Interviewer: How does a nanobody grip a site where greasy leucines lie among charged glutamates and arginine? The target is a DUF1823 family protein from an unclassified Synechococcus.

Target sequence: MKDELLWQILDGGLEDHLVCELIWERLGYLQAADLVWQAGPATPPEWSKAYPIAPDFIAERAPTVMLTRSIPTAYKQLLKEELGFKGYQINQLVPRLTRRATAVSWLLAWRKTKDGPVGSINK

Starting nanobody: QVQLQESGGGLVQPGGSLRLSCTASESVYDPLSMGWYRQISGKERELVARIYLERGTADYSDSVKGRFTITRDNTKNTVYLQMNSLKRGDTAVYYCNARVIEGSSLQQIWGQGTQVTVSS

Backbone model:
Amino acid sequence: MKDELLWQILDGGLEDHLVCELIWERLGYLQAADLVWQAGPATPPEWSKAYPIAPDFIAERAPTVMLTRSIPTAYKQLLKEELGFKGYQINQLVPRLTRRATAVSWLLAWRKTKDGPVGSINK
Amino acid sequence: QVQLQESGGGLVQPGGSLRLSCTASESVYDPLSMGWYRQISGKERELVARIYLERGTADYSDSVKGRFTITRDNTKNTVYLQMNSLKRGDTAVYYCNARVIEGSSLQQIWGQGTQVTVSS
């Protein structure tokens, strides 16, 4: 996943649904015939138990909190370290943008884990 | 522009096997998923198999599960559909599909299709 795409997400680009799909497929969710994403065999048990139907990480606070908690402590600064992101301005501190920053932080942690030693994203 | 080229279709007897290939025109292409759809004559195009390229997980329609296997090569520009235990009901035009992010939106790319005919 390229830095350009991650910046588009931070800047409010990409549709909210597509941002969610990037996370859903990495969590092993599968798209059913009715366009509903459901937990699959590769979905971690804590996710499949809490969200058998894929959650909306942009519209809903609780799934975003769980997403944040799943980021290993070693990777919690990747927005700054990898993208140079300095944070939003005060007038940008709205749920849609702040949850997109959480989404990008999680995607960076996923990228970092996949580029390093074999392992899963856990607390 | 990325194009998808299918190959490997043909005529086969019931119980036989075929392997379809789908090659993207550009080797640095990185889609979200690639897959195979089929259109049985007189019916709507339907999903057969999909592979999500980030995790390498695959999903199959119930009608082909256990008989068909989707895989990809190491370069990410070619996917294969191994079709075993073919039945007359598998006769269709098979289309390769790729889902990619272009700009700020999802785009779907389709191949031209390859005919698979299962007949004695």

Designer: It has to cover nonpolar surface without leaving buried charges unpaired. The structures and outcomes here are all computed, and none is measured. Numbering runs sequentially along each chain, not by an antibody scheme. Each design builds on the best so far, the working design.

Interviewer: What does P31L+L53I do? Neither Pro31 in the binder's CDR1 loop nor Leu53 in CDR2 keeps in contact with the target.

Designer: Predicted binding is improved, and both edits enter the working design. Neither new residue makes a lasting contact, but binder Arg55 now rests against target Glu25. The effect may come through loop shape, and neither edit can be credited alone.

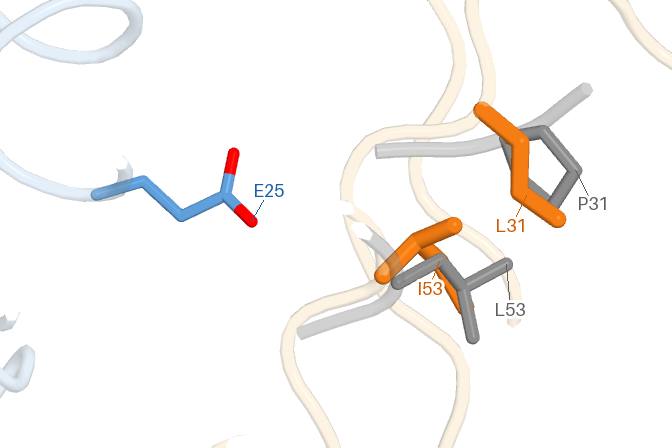
P31L+L53I with target Glu25, showing old side chains in gray, new ones in orange and target residues in blue. The close-ups each come from a single predicted structure, whose polar contacts are dashed; the text counts only contacts that most of the models share.

Interviewer: And Y52P+G103A? Tyr52 in CDR2 lies against target Glu25, Leu30 and Trp37 and hydrogen-bonds to the Gln31 backbone. Gly103 in CDR3 grazes target Gln8 and Leu14.

Designer: The pair is predicted to destabilize the complex greatly, leaving no reliable binding arrangement. Proline removes the aromatic ring and constrains the backbone, a plausible cause, though the alanine may contribute.

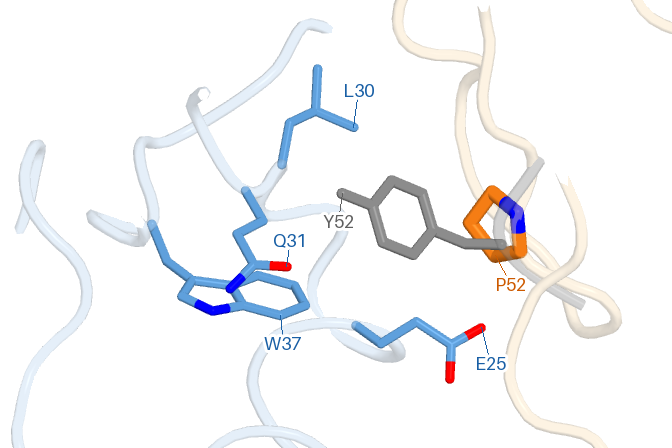
Y52P laid onto the earlier design's pose, with target Glu25, Leu30, Gln31 and Trp37.

Interviewer: R55K+G103R changes that glycine along with Arg55 in CDR2, which contacts target Glu25, Arg26 and Trp110 and hydrogen-bonds to the Arg26 backbone. What follows?

Designer: This design is predicted to bind more weakly. Lys55 meets target Arg26, Gly28 and Trp110 without that bond, and Arg103 finds no stable partner. Binder Ser104 gains a hydrogen bond to target Gln8, while binder Glu54 loses one to Trp110. Lysine may be a poor substitute for arginine's broad hydrogen-bonding tip, but the edits aren't separated.

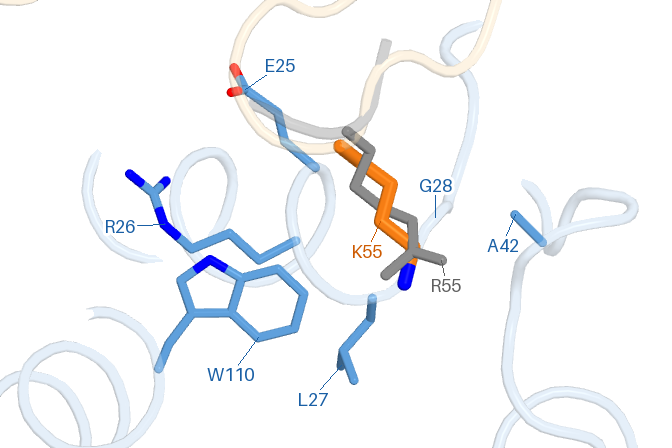
R55K with target Glu25, Arg26, Gly28 and Trp110.

Interviewer: What about E54D? Glu54 in CDR2 sits against target Arg26 and Trp110, forming a salt bridge with the first and a hydrogen bond with the second.

Designer: Predicted binding is sharply reduced, and the nanobody cannot be placed with confidence. Aspartate keeps the charge but is one carbon shorter, so reach probably matters.

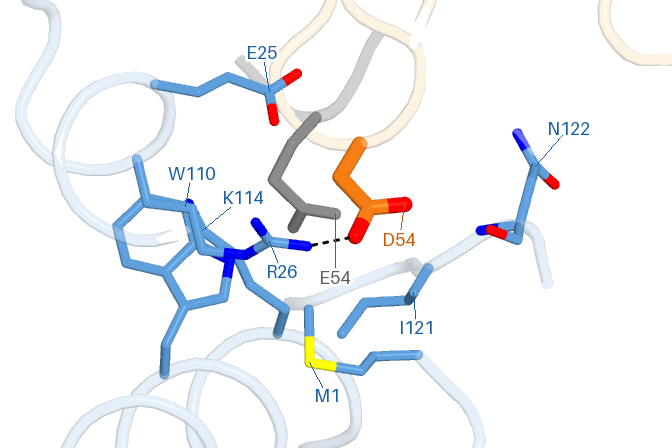
E54D with target Glu25, Arg26, Trp110 and Lys114.

Interviewer: L32N replaces a CDR1 leucine that only brushes target Leu18, Leu22 and Glu25. How does it fare?

Designer: It is predicted to be strongly deleterious, with no dependable pose. Such light contacts don't explain so large an effect. Perhaps leucine supports the loop, or a polar amide sits badly beside the target's leucines.

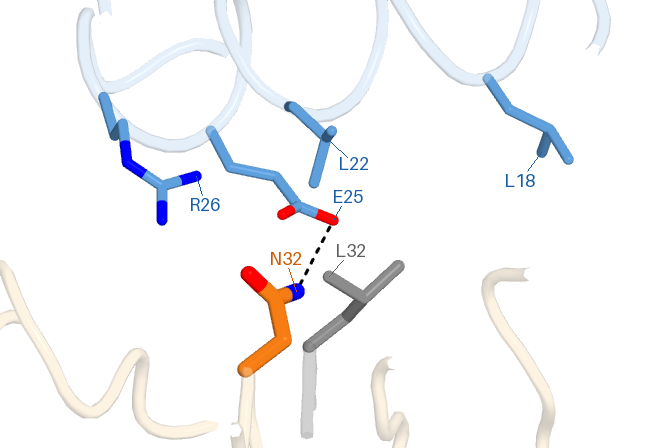
L32N with target Leu18, Leu22, Glu25 and Arg26.

Interviewer: And D30Y? Asp30, also in CDR1, skims target Met1, Lys2 and Leu5.

Designer: The design is predicted to bind more tightly, so the edit is kept. Tyr30 nestles against target Met1, Leu5, Leu22 and Asn122 and hydrogen-bonds to Arg26. Binder Glu54 gains contact with target Glu25, while binder Ile101 leaves Leu5. This largely nonpolar patch probably suits tyrosine better than a short, charged side chain.

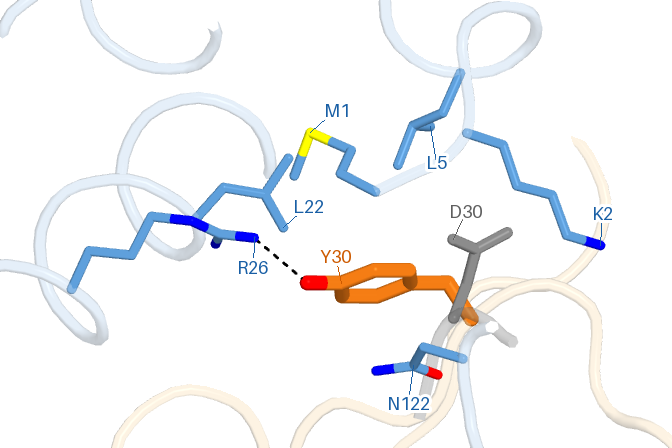
D30Y with target Met1, Lys2, Leu5, Leu22, Arg26 and Asn122.

Interviewer: What happens when Y30P replaces the tyrosine on that patch with proline?

Designer: Predicted binding is reduced. Pro30 only just reaches target Leu5, and binder Arg55 comes off target Trp110. The compact ring probably leaves the patch uncovered and may bend the loop.

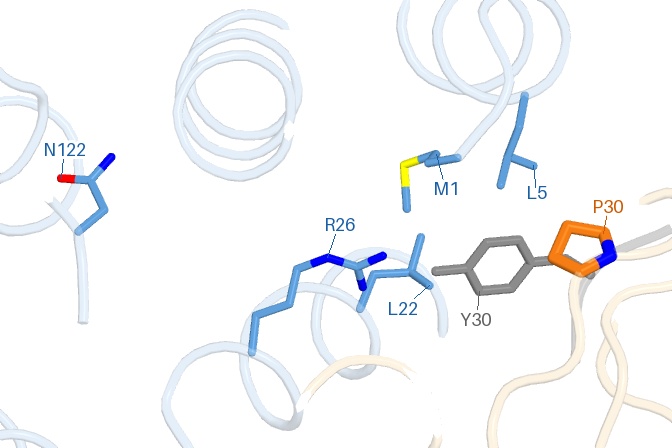
Y30P with target Met1, Leu5, Leu22 and Arg26.

Interviewer: How about R55A, at the arginine lying along target Glu25, Arg26 and Trp110?

Designer: It is predicted to destabilize the complex. Alanine makes only faint contact with those three. Binder Ile53 and Glu54 lose their backbone hydrogen bonds to target Glu25, and binder Tyr30 loses target Leu22, suggesting that the arginine helps seat its neighbors.

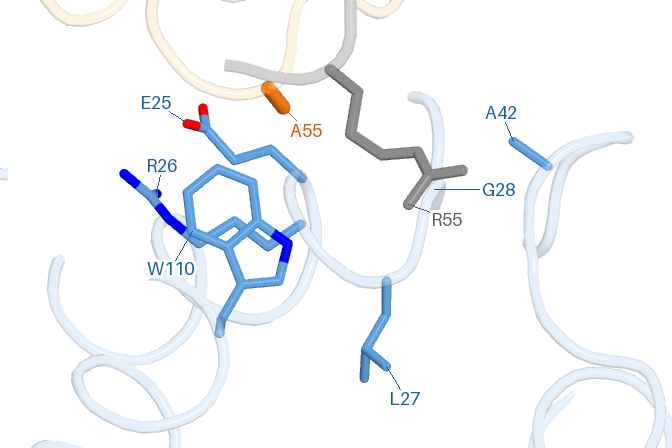
R55A with target Glu25, Arg26 and Trp110.

Interviewer: Y30L puts leucine where tyrosine covers the target's Leu5 patch and bonds to Arg26. What is the result?

Designer: Predicted binding is essentially unchanged, and the working design keeps tyrosine. The leucine lightly touches target Met1, Leu5 and Leu22, and binder Arg55 loses contact with target Glu25. Apparently the hydrogen bond from this position is dispensable.

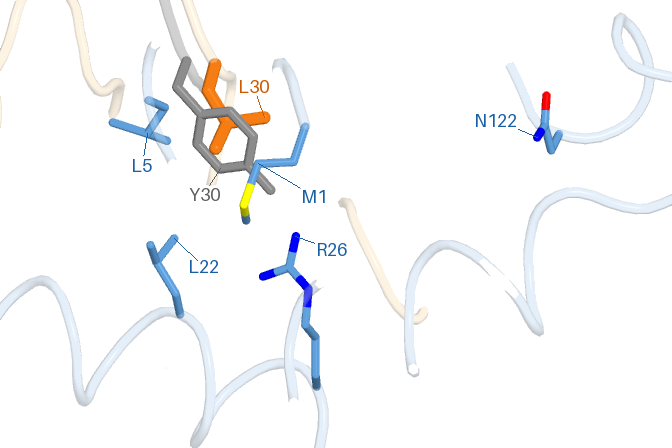
Y30L with target Met1, Leu5, Leu22 and Arg26.

Interviewer: And Y30F, starting from those same tyrosine contacts?

Designer: That design is predicted to bind much more weakly. Phe30 lies on target Lys2 and Leu5. Binder Tyr29, Arg50 and Arg55 gain contacts with target Lys2, Gln31 and Gly28 respectively, but binder Ile53 and Glu54 lose their hold on target Glu25. The ring may settle differently and displace CDR2. The missing hydroxyl alone cannot explain it, since leucine lacks one too.

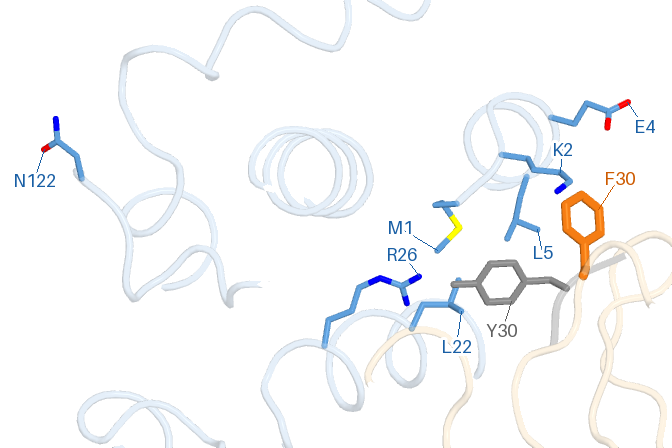
Y30F with target Lys2, Leu5, Leu22 and Arg26.

Interviewer: In CDR3, Ser104 has glancing contacts with target Gln8, Leu14, Glu15 and Leu18. What does S104V do?

Designer: It is predicted to be about neutral, so serine stays. Valine fits against target Gly13 and Leu14, and its backbone hydrogen-bonds to that of Glu15. These additions may merely repay the cost of displacing water or ordering the loop.

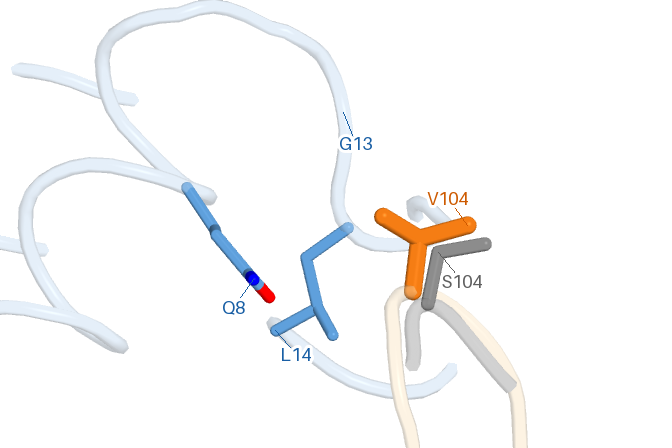
S104V with target Gln8, Gly13 and Leu14.

Interviewer: What of Y52F+I53T? Tyr52 contacts target Glu25, Leu30 and Trp37 and bonds to the Gln31 backbone, while Ile53 bonds through its own backbone to Glu25.

Designer: Together they are predicted to be deleterious. Phe52 keeps the ring contacts and Thr53 the backbone bond, but the bond to Gln31 is gone. That points to the tyrosine hydroxyl, although threonine could share the blame.

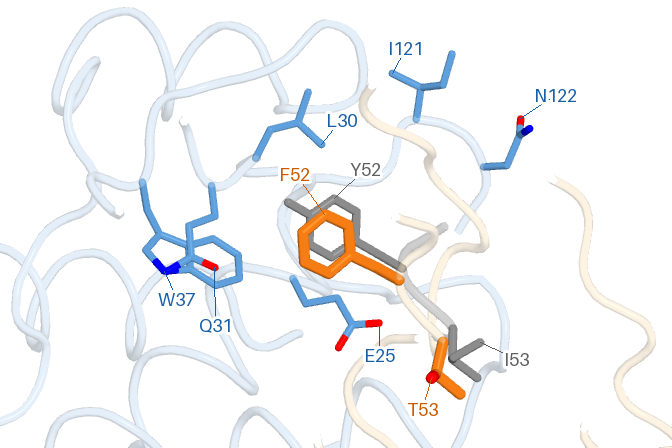
Y52F+I53T with target Glu25, Leu30, Gln31 and Trp37.

Interviewer: R55N returns to the arginine spanning target Glu25, Arg26 and Trp110. How does asparagine do?

Designer: Predicted binding is greatly reduced. Asn55 hydrogen-bonds to the target's Glu25 backbone, but arginine's contacts vanish, as do those of binder Ile53 and Glu54 with Glu25. The short amide may pull the loop out of position to make its own bond, which could explain why it costs more than alanine.

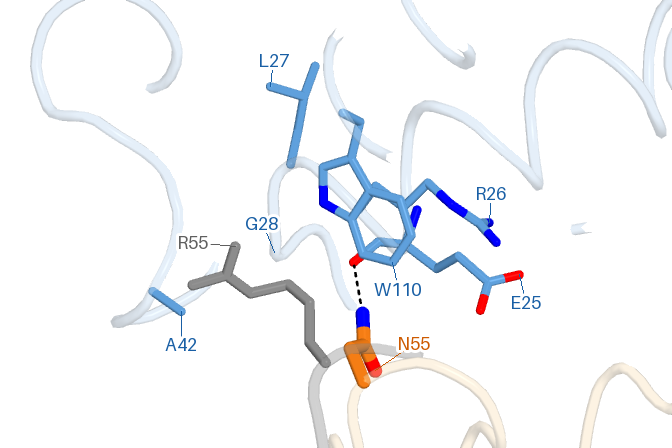
R55N with target Glu25, Arg26 and Trp110.

Interviewer: And E54W+R55Y? It changes that arginine plus Glu54, which bonds to target Glu25, Arg26 and Trp110.

Designer: This pair is predicted to destabilize the complex severely, and no trustworthy pose emerges. The salt bridge to Arg26 cannot form, and two bulky rings may crowd the site. Their separate effects are unknown.

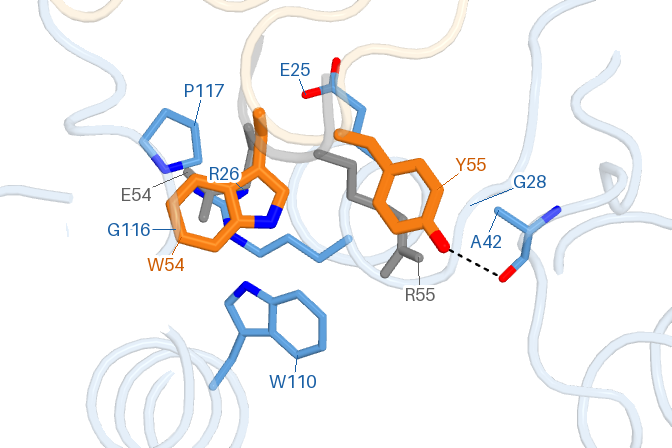
E54W+R55Y with target Glu25, Arg26, Gly28 and Trp110.

Interviewer: Ala58 in CDR2 has no persistent contact with the target. What comes of A58T?

Designer: It is predicted to be beneficial and joins the working design. Thr58 only grazes target Leu30. Binder Tyr29 and Ile101 gain contacts with target Lys2 and Leu5 respectively, and binder Arg55 bonds to the target's Ala42 backbone. Meanwhile, Glu54 and Arg55 stop packing against target Glu25, and Arg55 leaves Trp110. A small reseating is plausible, but these mixed changes give no clear cause.

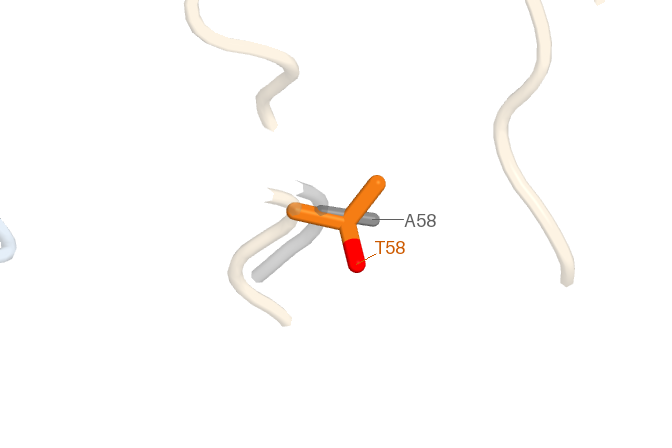
A58T, with no target residue close enough to be drawn.

Interviewer: What about Y30R? Tyr30 now touches target Met1, Leu5 and Leu22 and still bonds to Arg26.

Designer: The design is predicted to bind more weakly. Arg30 hydrogen-bonds to target Gln8 instead, and binder Ser104 and Ser105 gain bonds to target Glu15. Those polar links probably fail to make up for uncovering the nonpolar patch.

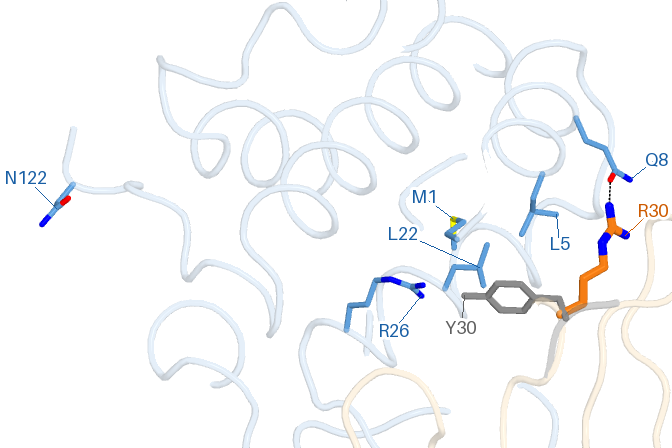
Y30R with target Met1, Leu5, Gln8, Leu22 and Arg26.

Interviewer: And I53F+D59E? In CDR2, the Ile53 backbone bonds to target Glu25, and Asp59 leans on target Leu30.

Designer: Predicted binding is reduced, although both contacts survive. Binder Arg55 regains target Trp110 but loses its bond to Ala42, binder Arg50 loses a bond to the target's Gln31 backbone, and binder Tyr30 leaves target Leu22. Either larger side chain might be shifting the loops.

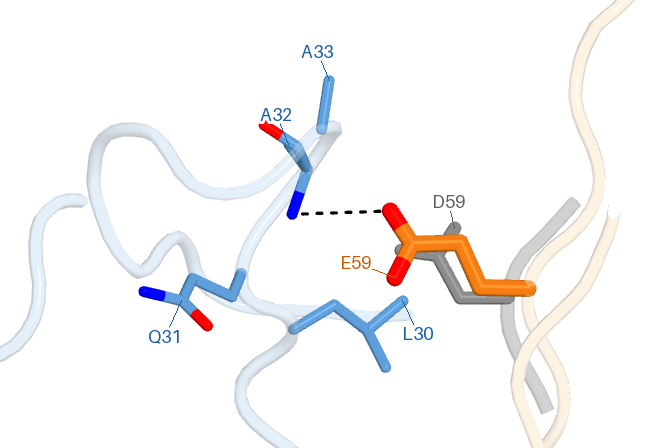
D59E with target Leu30, Gln31, Ala32 and Ala33.

Interviewer: How does Y52I+S104H fare? Tyr52 still meets target Glu25, Leu30, Gln31 and Trp37, while Ser104 skims the target around Leu14.

Designer: It is predicted to be highly deleterious, with no convincing placement on the target. Isoleucine offers neither a flat ring nor a hydroxyl, a likely cause, though histidine's part cannot be excluded.

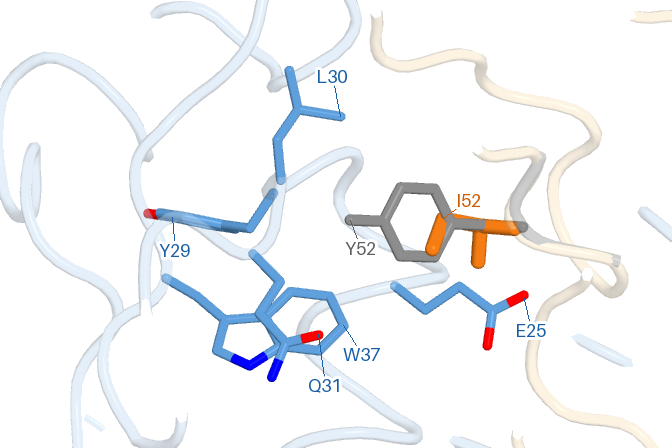
Y52I laid onto the earlier design's pose, with target Glu25, Leu30, Gln31 and Trp37.

Interviewer: Which design comes out best overall?

Designer: The one carrying D30Y+P31L+L53I+A58T. It has a confidently modelled interface and is predicted to bind much more tightly than the starting nanobody.

Final sequence: QVQLQESGGGLVQPGGSLRLSCTASESVYYLLSMGWYRQISGKERELVARIYIERGTTDYSDSVKGRFTITRDNTKNTVYLQMNSLKRGDTAVYYCNARVIEGSSLQQIWGQGTQVTVSS

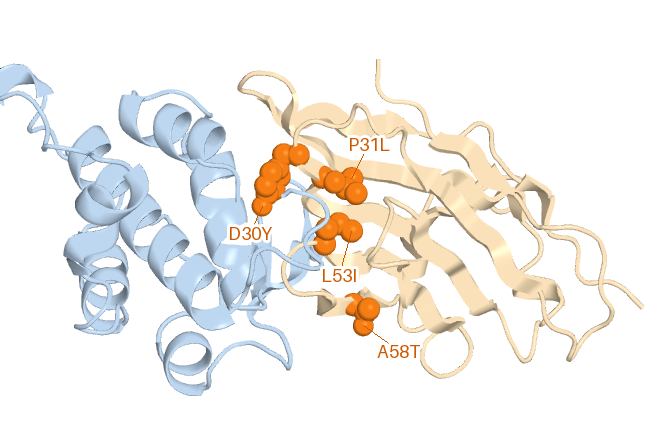
The whole final complex, with the target pale blue, the binder pale orange and side chains that differ from the start as orange spheres.

Interviewer: So what does this target want from a binder?

Designer: The predictions favor a CDR2 fitted around target Glu25 and Arg26. That means binder Glu54 for the salt bridge, Arg55 for hydrogen bonds to the target's backbone, and probably Tyr52 against target Leu30 and Trp37, though it is never edited alone. Threonine is preferred to alanine at binder position 58.

In CDR1, they favor tyrosine or leucine at position 30, facing target Met1, Leu5 and Leu22, and leucine at 32. In the modelled CDR3, Arg99 pairs with target Glu21 while Ile101 and Leu106 cover target Leu18, but no edit probes those three.

They argue against shortening binder residues 54 or 55, making both aromatic, placing asparagine at 32, or putting charge, proline or phenylalanine at 30. Even close chemical relatives, such as aspartate for Glu54, can cost much of the predicted binding.